A glutamate in one of the target's helices stands out at this site, with side chains from two binder helices gathered around it. The target is a YCII-related domain-containing protein from Pseudomonadota, possibly just one domain of it, and the binder is a 91-residue minibinder. All structures and binding effects here are model predictions, and experiments could show otherwise.

Target: MNDYIILMLNDAPGGGDWDCYIAGLRQTGHFDGGSSIGDGVRLRKGDADQPAGLAVTGFLHVRAASIDDAKRYLAGNPDYEAGGSVEIRELPRG

Starting binder, the first baseline: GDEEKNKKLDELSKKFIELAKEEYKDLPDGDEVLDFYKLNLENTVESIRKRIKDPEKYKKKKTKFGPQSVEKQISWLETALEAKKRRVEQQ

Here is the predicted structure of the unmutated complex.
């Protein structure tokens, strides 16, 4: 089992039932948590602070045998199901 | 009324299942993906039925991750159905 992050991008309509989707992920036994991602700050030593970009709206941490296997967790995802973009990336083990 | 909204949910749910069967039919793990999708759909539909019964209990949230009104959830279902139709047509 490998670790994957699912990133919801900022191009989906609202209205989906995230509580129900997350409950389904928990029932798989392969969901390690997630959160919405809100406003933030971008910092660089020696520069003035800037607002963080708004490209991502949330993340989910799942375990799967491969990146192709991880795609199964997009079934029912409220953003993906409504035509929004999601990214799946591996979180390498140290 | 409530009865009409519940009948619409039943109709939409059947259409989603038919499209999901077509969407996942050629995947090696297609049955498992379909089962996970059905679980999510069943939970979503049941959540909406509860909100139809007691709409004053639910408030709009400023973020998409909080509870949603019945009207917003039905709009999402219609958008999601059209997106699923496109995915099935493109495969």
């Amino acid at each position: 089992m490998n670790d994957y992050i699912i990133l919801m991008l900022n191009d989906a309509p609202g209205g989906g039932d995230w509580d129900c989707y997350i409950a389904g992920l928990r029932q798989t036994g392969h969901f390690d948590g997630g959160s919405s991602i809100g406003d933030g700050v971008r910092l660089r030593k020696g520069d003035a602070d800037q607002p963080a970009g708004l490209a991502v709206t949330g993340f989910l941490h799942v375990r799967a045998a491969s990146i192709d296997d991880a795609k199964r967790y997009l079934a029912g995802n409220p953003d993906y199901e409504a035509g929004g973009s999601v990214e799946i990336r591996e979180l390498p083990r140290g | 009324g409530d009865e009409e909204k519940n009948k619409k949910l039943d109709e939409l749910s059947k259409k989603f299942i038919e499209l999901a069967k077509e969407e996942y039919k050629d995947l090696p793990d297609g049955d498992e993906v379909l089962d996970f999708y059905k679980l999510n759909l069943e939970n979503t539909v049941e959540s909406i039925r509860k909100r139809i019964k007691d709409p004053e209990k639910y408030k709009k949230k400023k973020t998409k991750f909080g509870p949603q009104s019945v009207e917003k959830q039905i709009s999402w279902l219609e958008t999601a159905l059209e997106a699923k139709k496109r995915r099935v047509e493109q495969q």

## S75A

Binder Ser75, in helix 3, has no steady target contact. With alanine there, the design is superior by the score and becomes the baseline. Ala75 makes no steady contact either, so its greater helix preference may be what helps.

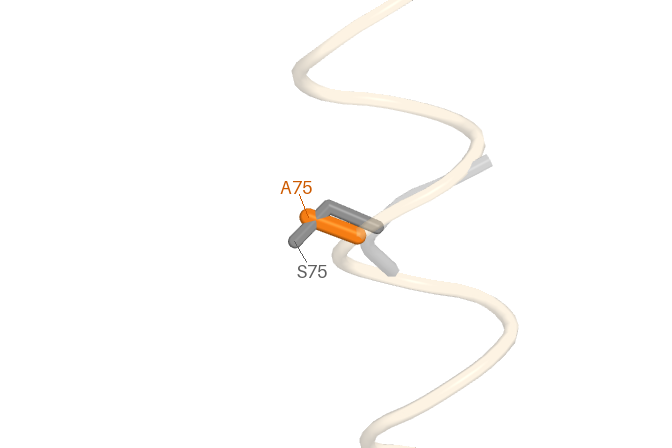
S75A, with no target residue close enough to draw; close-ups show old side chains in gray, new ones in orange and target residues in blue. In every panel, a dashed line is a polar contact in that particular model; the text follows the consensus of the predictions, so the two can differ.

## V45L

Binder Val45, in helix 2, also lacks a lasting contact. The predicted effect of leucine is positive, and the change is kept. Leu45 stays off the target, but binder Lys60 gains a salt bridge to target Asp19, and binder Gln68 a hydrogen bond to the backbone of target Gly16. Leucine may steady the helix and so position other residues.

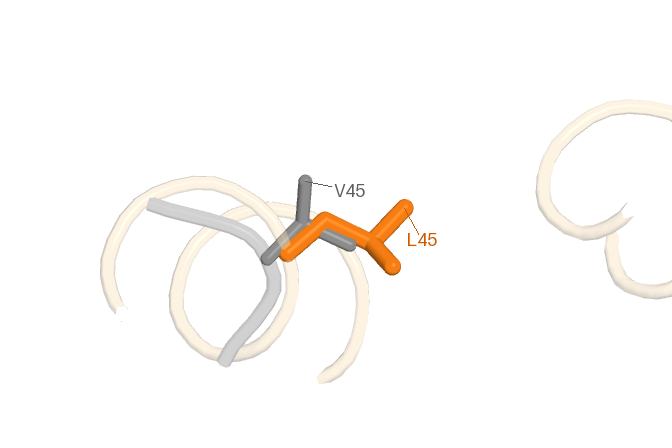
V45L, with no target residue within drawing range.

## D29H and L39F

Binder loop residue Asp29 forms a salt bridge with target Arg72, near the like-charged target Asp69, while Leu39 in binder helix 2 grazes target Gln27. The pair leaves the score about level, and the baseline stands. His29 only brushes the arginine, and Phe39 packs against target Gly24 and Gln27. The lost attraction may be offset by relieved repulsion or the new packing.

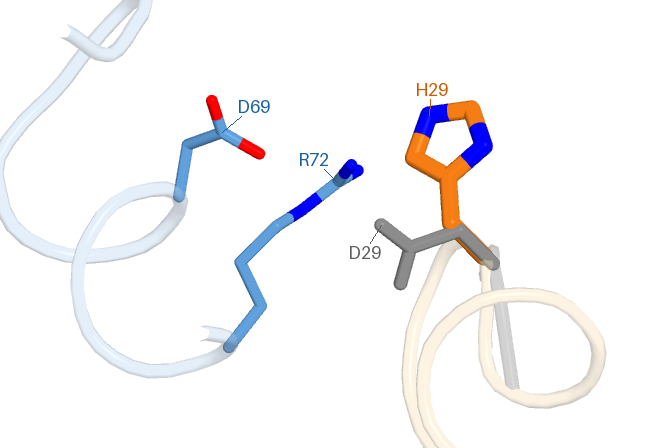
D29H beside target Asp69 and Arg72.

## N40R and T79N

Binder Asn40 (helix 2) rests against target Tyr21, and binder Thr79 (helix 3) against target Ala82. The predicted effect is strongly negative, and the design is set aside. No reliable pose emerges. Arginine may be too long for its spot, or asparagine too polar beside the alanine.

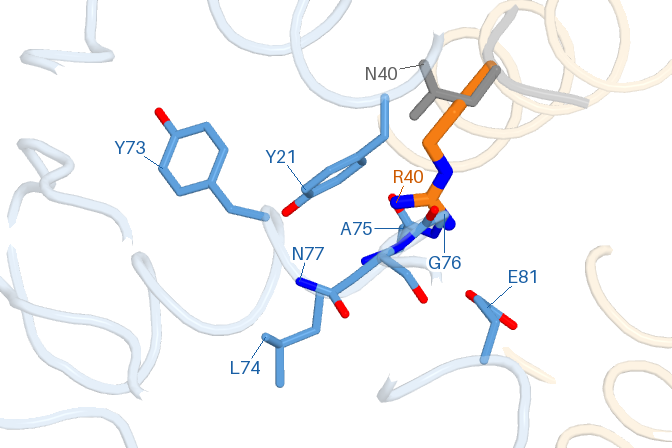
N40R, overlaid on the baseline pose, among target residues including Tyr21, Ala75 and Gly76.

## N40R and R87Y

Binder Asn40 again gives up its place against target Tyr21, while Arg87 in binder helix 3 starts out packed on target Tyr80 and hydrogen-bonded to its backbone. This design is far inferior by the score. Arg40 lies against target Gly76, Tyr87 finds no steady partner, and the pose shifts. Crowding by the arginine would fit both designs that carry it, though neither isolates it.

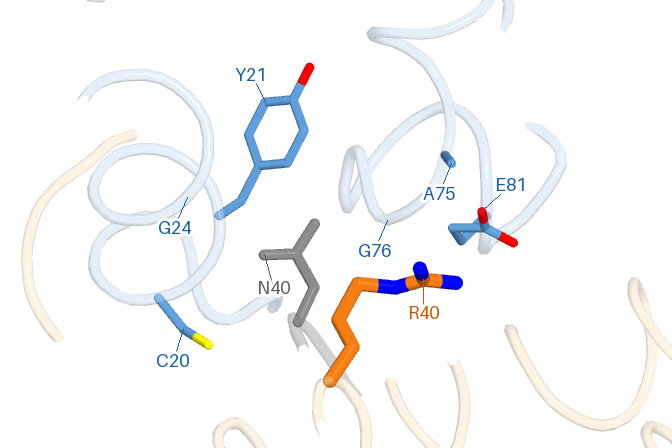
N40R near target Tyr21, Ala75 and Gly76.

## R87G

Glycine alone now replaces binder Arg87, the partner of target Tyr80. The predicted effect is neutral, so the baseline stays. Gly87 has no steady contact, while elsewhere some contacts go and others appear, including a salt bridge from binder Lys64 to target Asp79. The arginine seems dispensable.

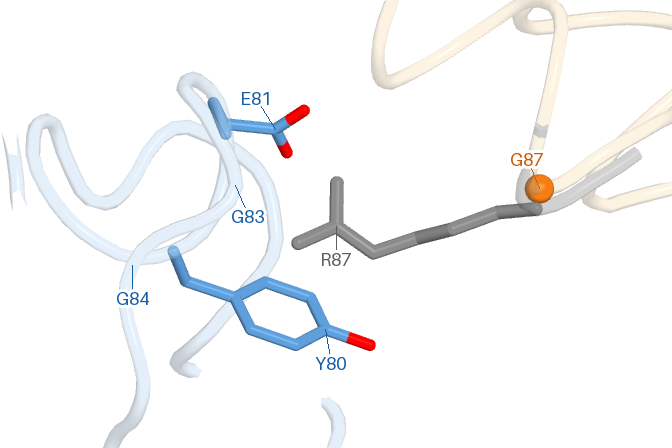
R87G next to target Tyr80 and Glu81.

## Y37H

Binder Tyr37, in helix 2, covers target Ala75, Gly76 and Glu81. Histidine proves inferior by the score and is dropped. It still packs on the alanine and glutamate, and adds hydrogen bonds to the glutamate and the glycine backbone. Coverage by the larger ring probably matters more than these polar bonds.

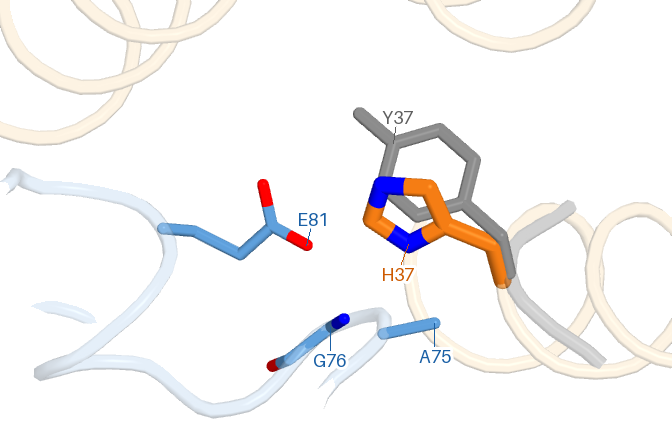
Y37H with target Ala75, Gly76 and Glu81.

## Y24A

Binder Tyr24, in helix 1, makes only glancing contact with target Ala75 and Glu81. Trimming it to alanine has a strongly negative predicted effect, and the model cannot place the binder with confidence. Such light contacts do not explain this; the ring may support the binder's own fold.

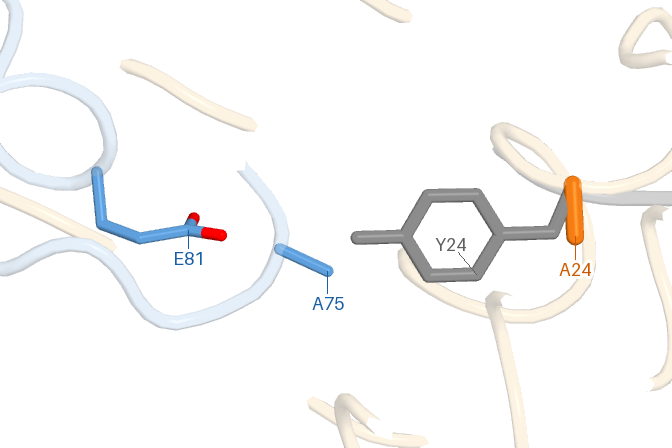
Y24A near target Ala75 and Glu81.

## F36V and R87K

Binder Phe36, in helix 2, nests among target Tyr21, Gly24, Leu25, Thr28 and Ala75, and binder Arg87 meets target Tyr80. By the score, the design is far inferior. It has no dependable pose. Since even glycine is tolerated at position 87, the likelier cause is valine underfilling the largely nonpolar hollow.

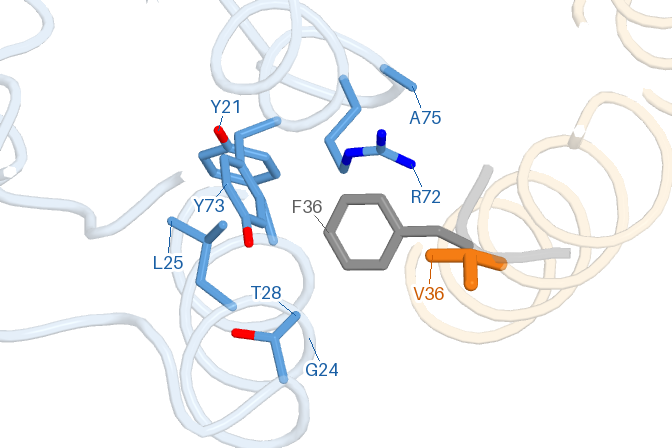
F36V, superimposed on the baseline pose, amid target residues including Tyr21, Leu25 and Thr28.

## W76F

Binder Trp76, in helix 3, packs against target Gly15, Gly16, Pro78, Glu81 and Ala82, and hydrogen-bonds to the proline's backbone. With phenylalanine the predicted effect is negative, so tryptophan stays. Phe76 keeps most of the packing and reaches target Gly14, but loses the glutamate contact and the hydrogen bond. The indole's breadth and NH group probably both count.

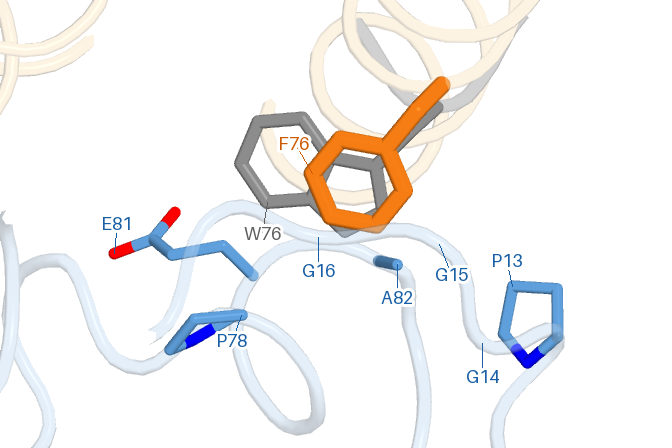
W76F among target Pro13 to Gly16, Pro78, Glu81 and Ala82.

## N43F

Binder Asn43, in helix 2, sits against target Cys20. The phenylalanine design comes out inferior by the score. Its ring touches the same cysteine and gains no partner, while binder Lys60, Gln68 and Lys72 lose contacts with the target. The extra bulk may nudge the binder out of position.

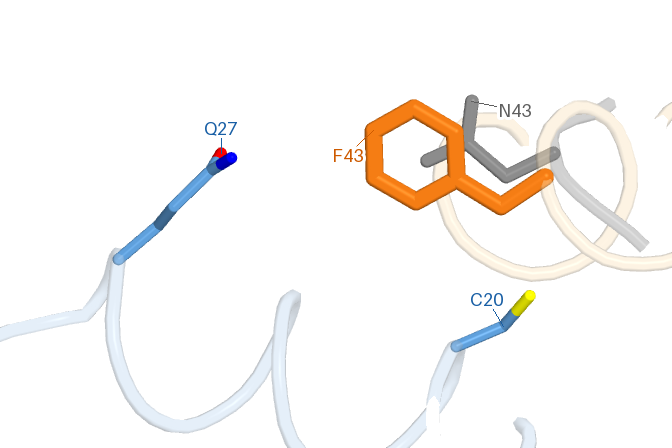
N43F beside target Cys20 and Gln27.

## W76L

Leucine takes the place of binder Trp76, between the target's glycine loop and Pro78. The predicted effect is strongly negative. No trustworthy pose is found, suggesting that a nonpolar side chain is not enough without a flat ring.

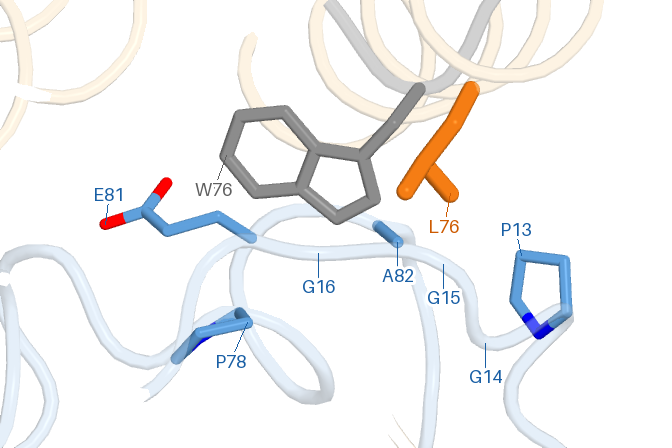
W76L near target Gly15, Gly16 and Pro78.

## N40L and W76S

These changes replace binder Asn40, against target Tyr21, and binder Trp76, against the target's glycine loop and Pro78. Together they are far inferior by the score. The binder's placement becomes uncertain. Losing the indole could account for this alone, so little can be said about Leu40.

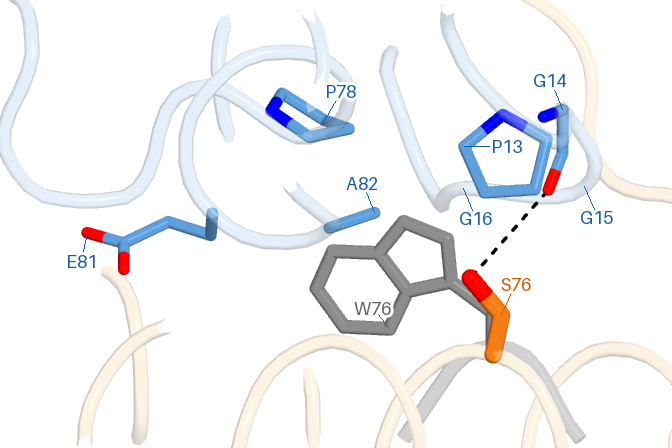
W76S with target Gly15, Gly16, Pro78 and Glu81.

## W76V

Valine now stands in for binder Trp76 and its contacts around target Pro78. Again the predicted effect is strongly negative, with no settled pose. Valine is probably too short to span the site, and its branching suits a helix poorly.

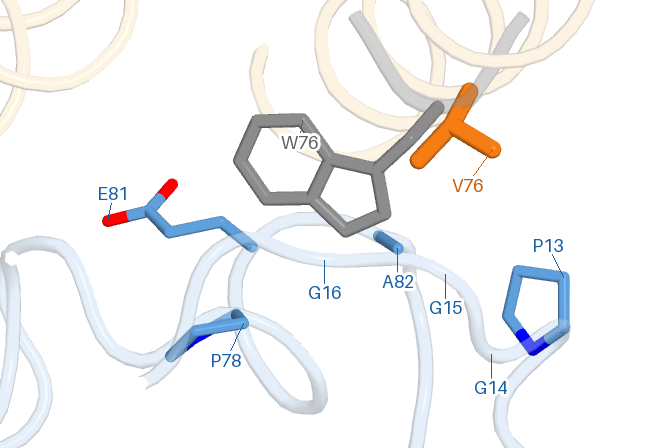
W76V near target Pro78, Glu81 and Ala82.

## F36N and Q73R

Binder Phe36 fills the hollow by target Tyr21 and Leu25, while Gln73 in binder helix 3 skims target Gly15 and Asp17. The score rates this design far inferior. Arg73 packs on the aspartate and hydrogen-bonds to the backbone of target Gly15 and Gly16, but Asn36 holds no steady contact. The emptied hollow likely outweighs those bonds, although the changes are not separated.

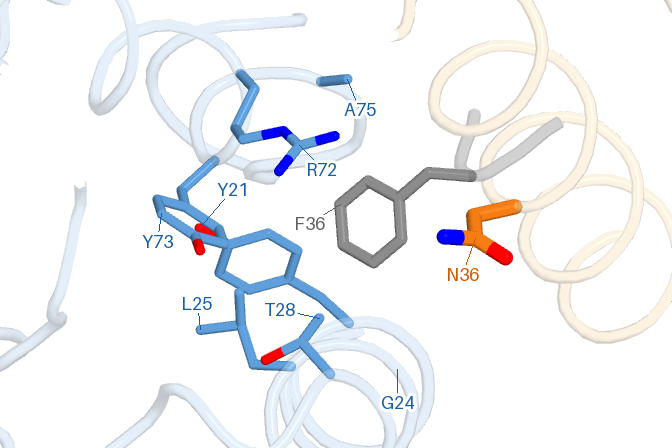
F36N amid target residues including Tyr21, Gly24, Leu25 and Thr28.

## F16L and K62P

Neither binder Phe16, in helix 1, nor binder Lys62, in a loop, has a steady target contact. The predicted effect is positive, and both changes enter the baseline. The new residues also stay off the target, and binder Ala83 loses its contact with target Ala82, so contacts do not explain the gain. Proline may stiffen the loop, or leucine may fit the fold better.

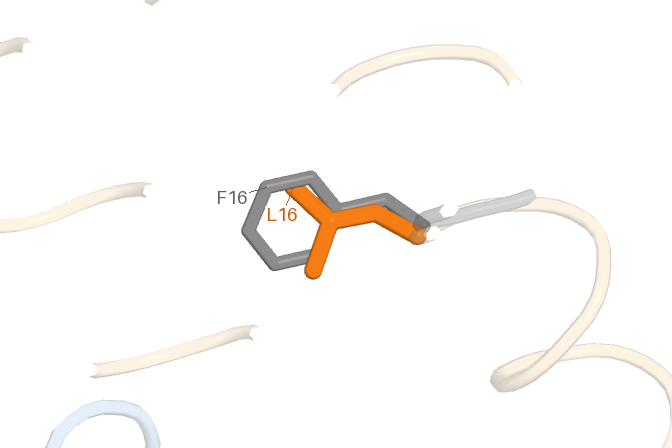
F16L, with no target residue near enough to show.

## Y37I and F65A

Binder Tyr37 lies over target Ala75, Gly76 and Glu81, and binder loop residue Phe65 touches target Gly14. This design is far inferior by the score and is not kept. Ile37 retains only the alanine contact, Ala65 has no steady partner, and binder Phe36 and Asn40 lose some packing. Removing either ring could loosen the interface.

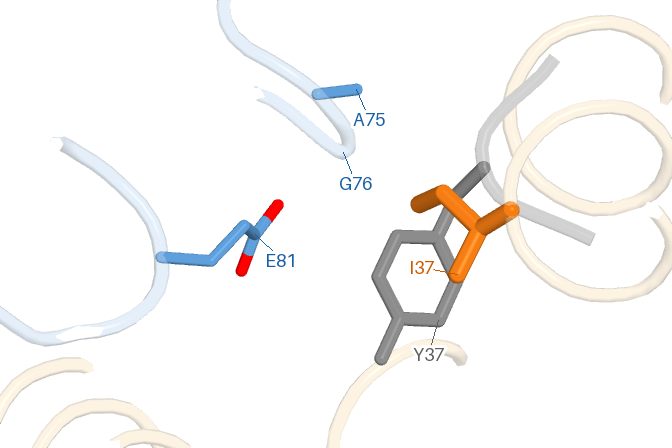
Y37I beside target Ala75, Gly76 and Glu81.

## What the target wants

The best design carries F16L, V45L, K62P and S75A. It is far superior to the start by the score, and its predicted interface is confident.

Final binder: GDEEKNKKLDELSKKLIELAKEEYKDLPDGDEVLDFYKLNLENTLESIRKRIKDPEKYKKKPTKFGPQSVEKQIAWLETALEAKKRRVEQQ

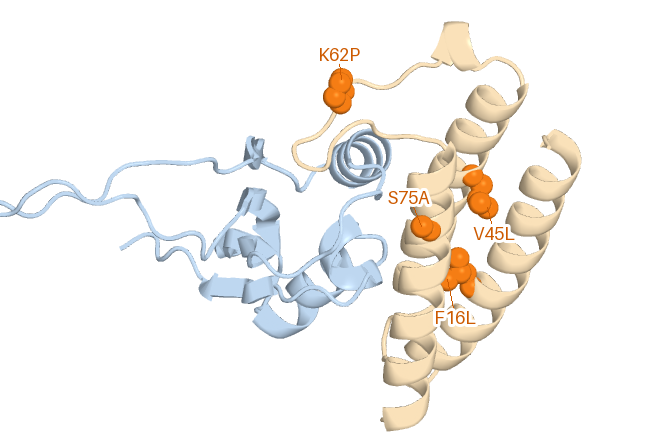
The final complex, with the target in pale blue, the binder in pale orange and side chains that differ from the start as orange spheres.

The predictions favor three aromatic anchors on the binder. Trp76 spans the target's glycine loop and Pro78, where every tested replacement fares worse. Tyr37 covers target Ala75, Gly76 and Glu81. Phe36 fills the hollow by target Tyr21 and Leu25, though its replacements are only tested in pairs. Binder Tyr24 also appears necessary despite its light contact.

Beside the anchors, the predictions favor compact asparagines at binder positions 43 and, less certainly, 40. Salt bridges to target Arg72 and Glu81 surround this core, but binder Arg87, and possibly Asp29, can go with little predicted cost. All the retained changes lie at positions without steady target contact, which suggests refining the scaffold while avoiding smaller anchors, trades of ring packing for hydrogen bonds, and bulk near target Cys20 and Tyr21.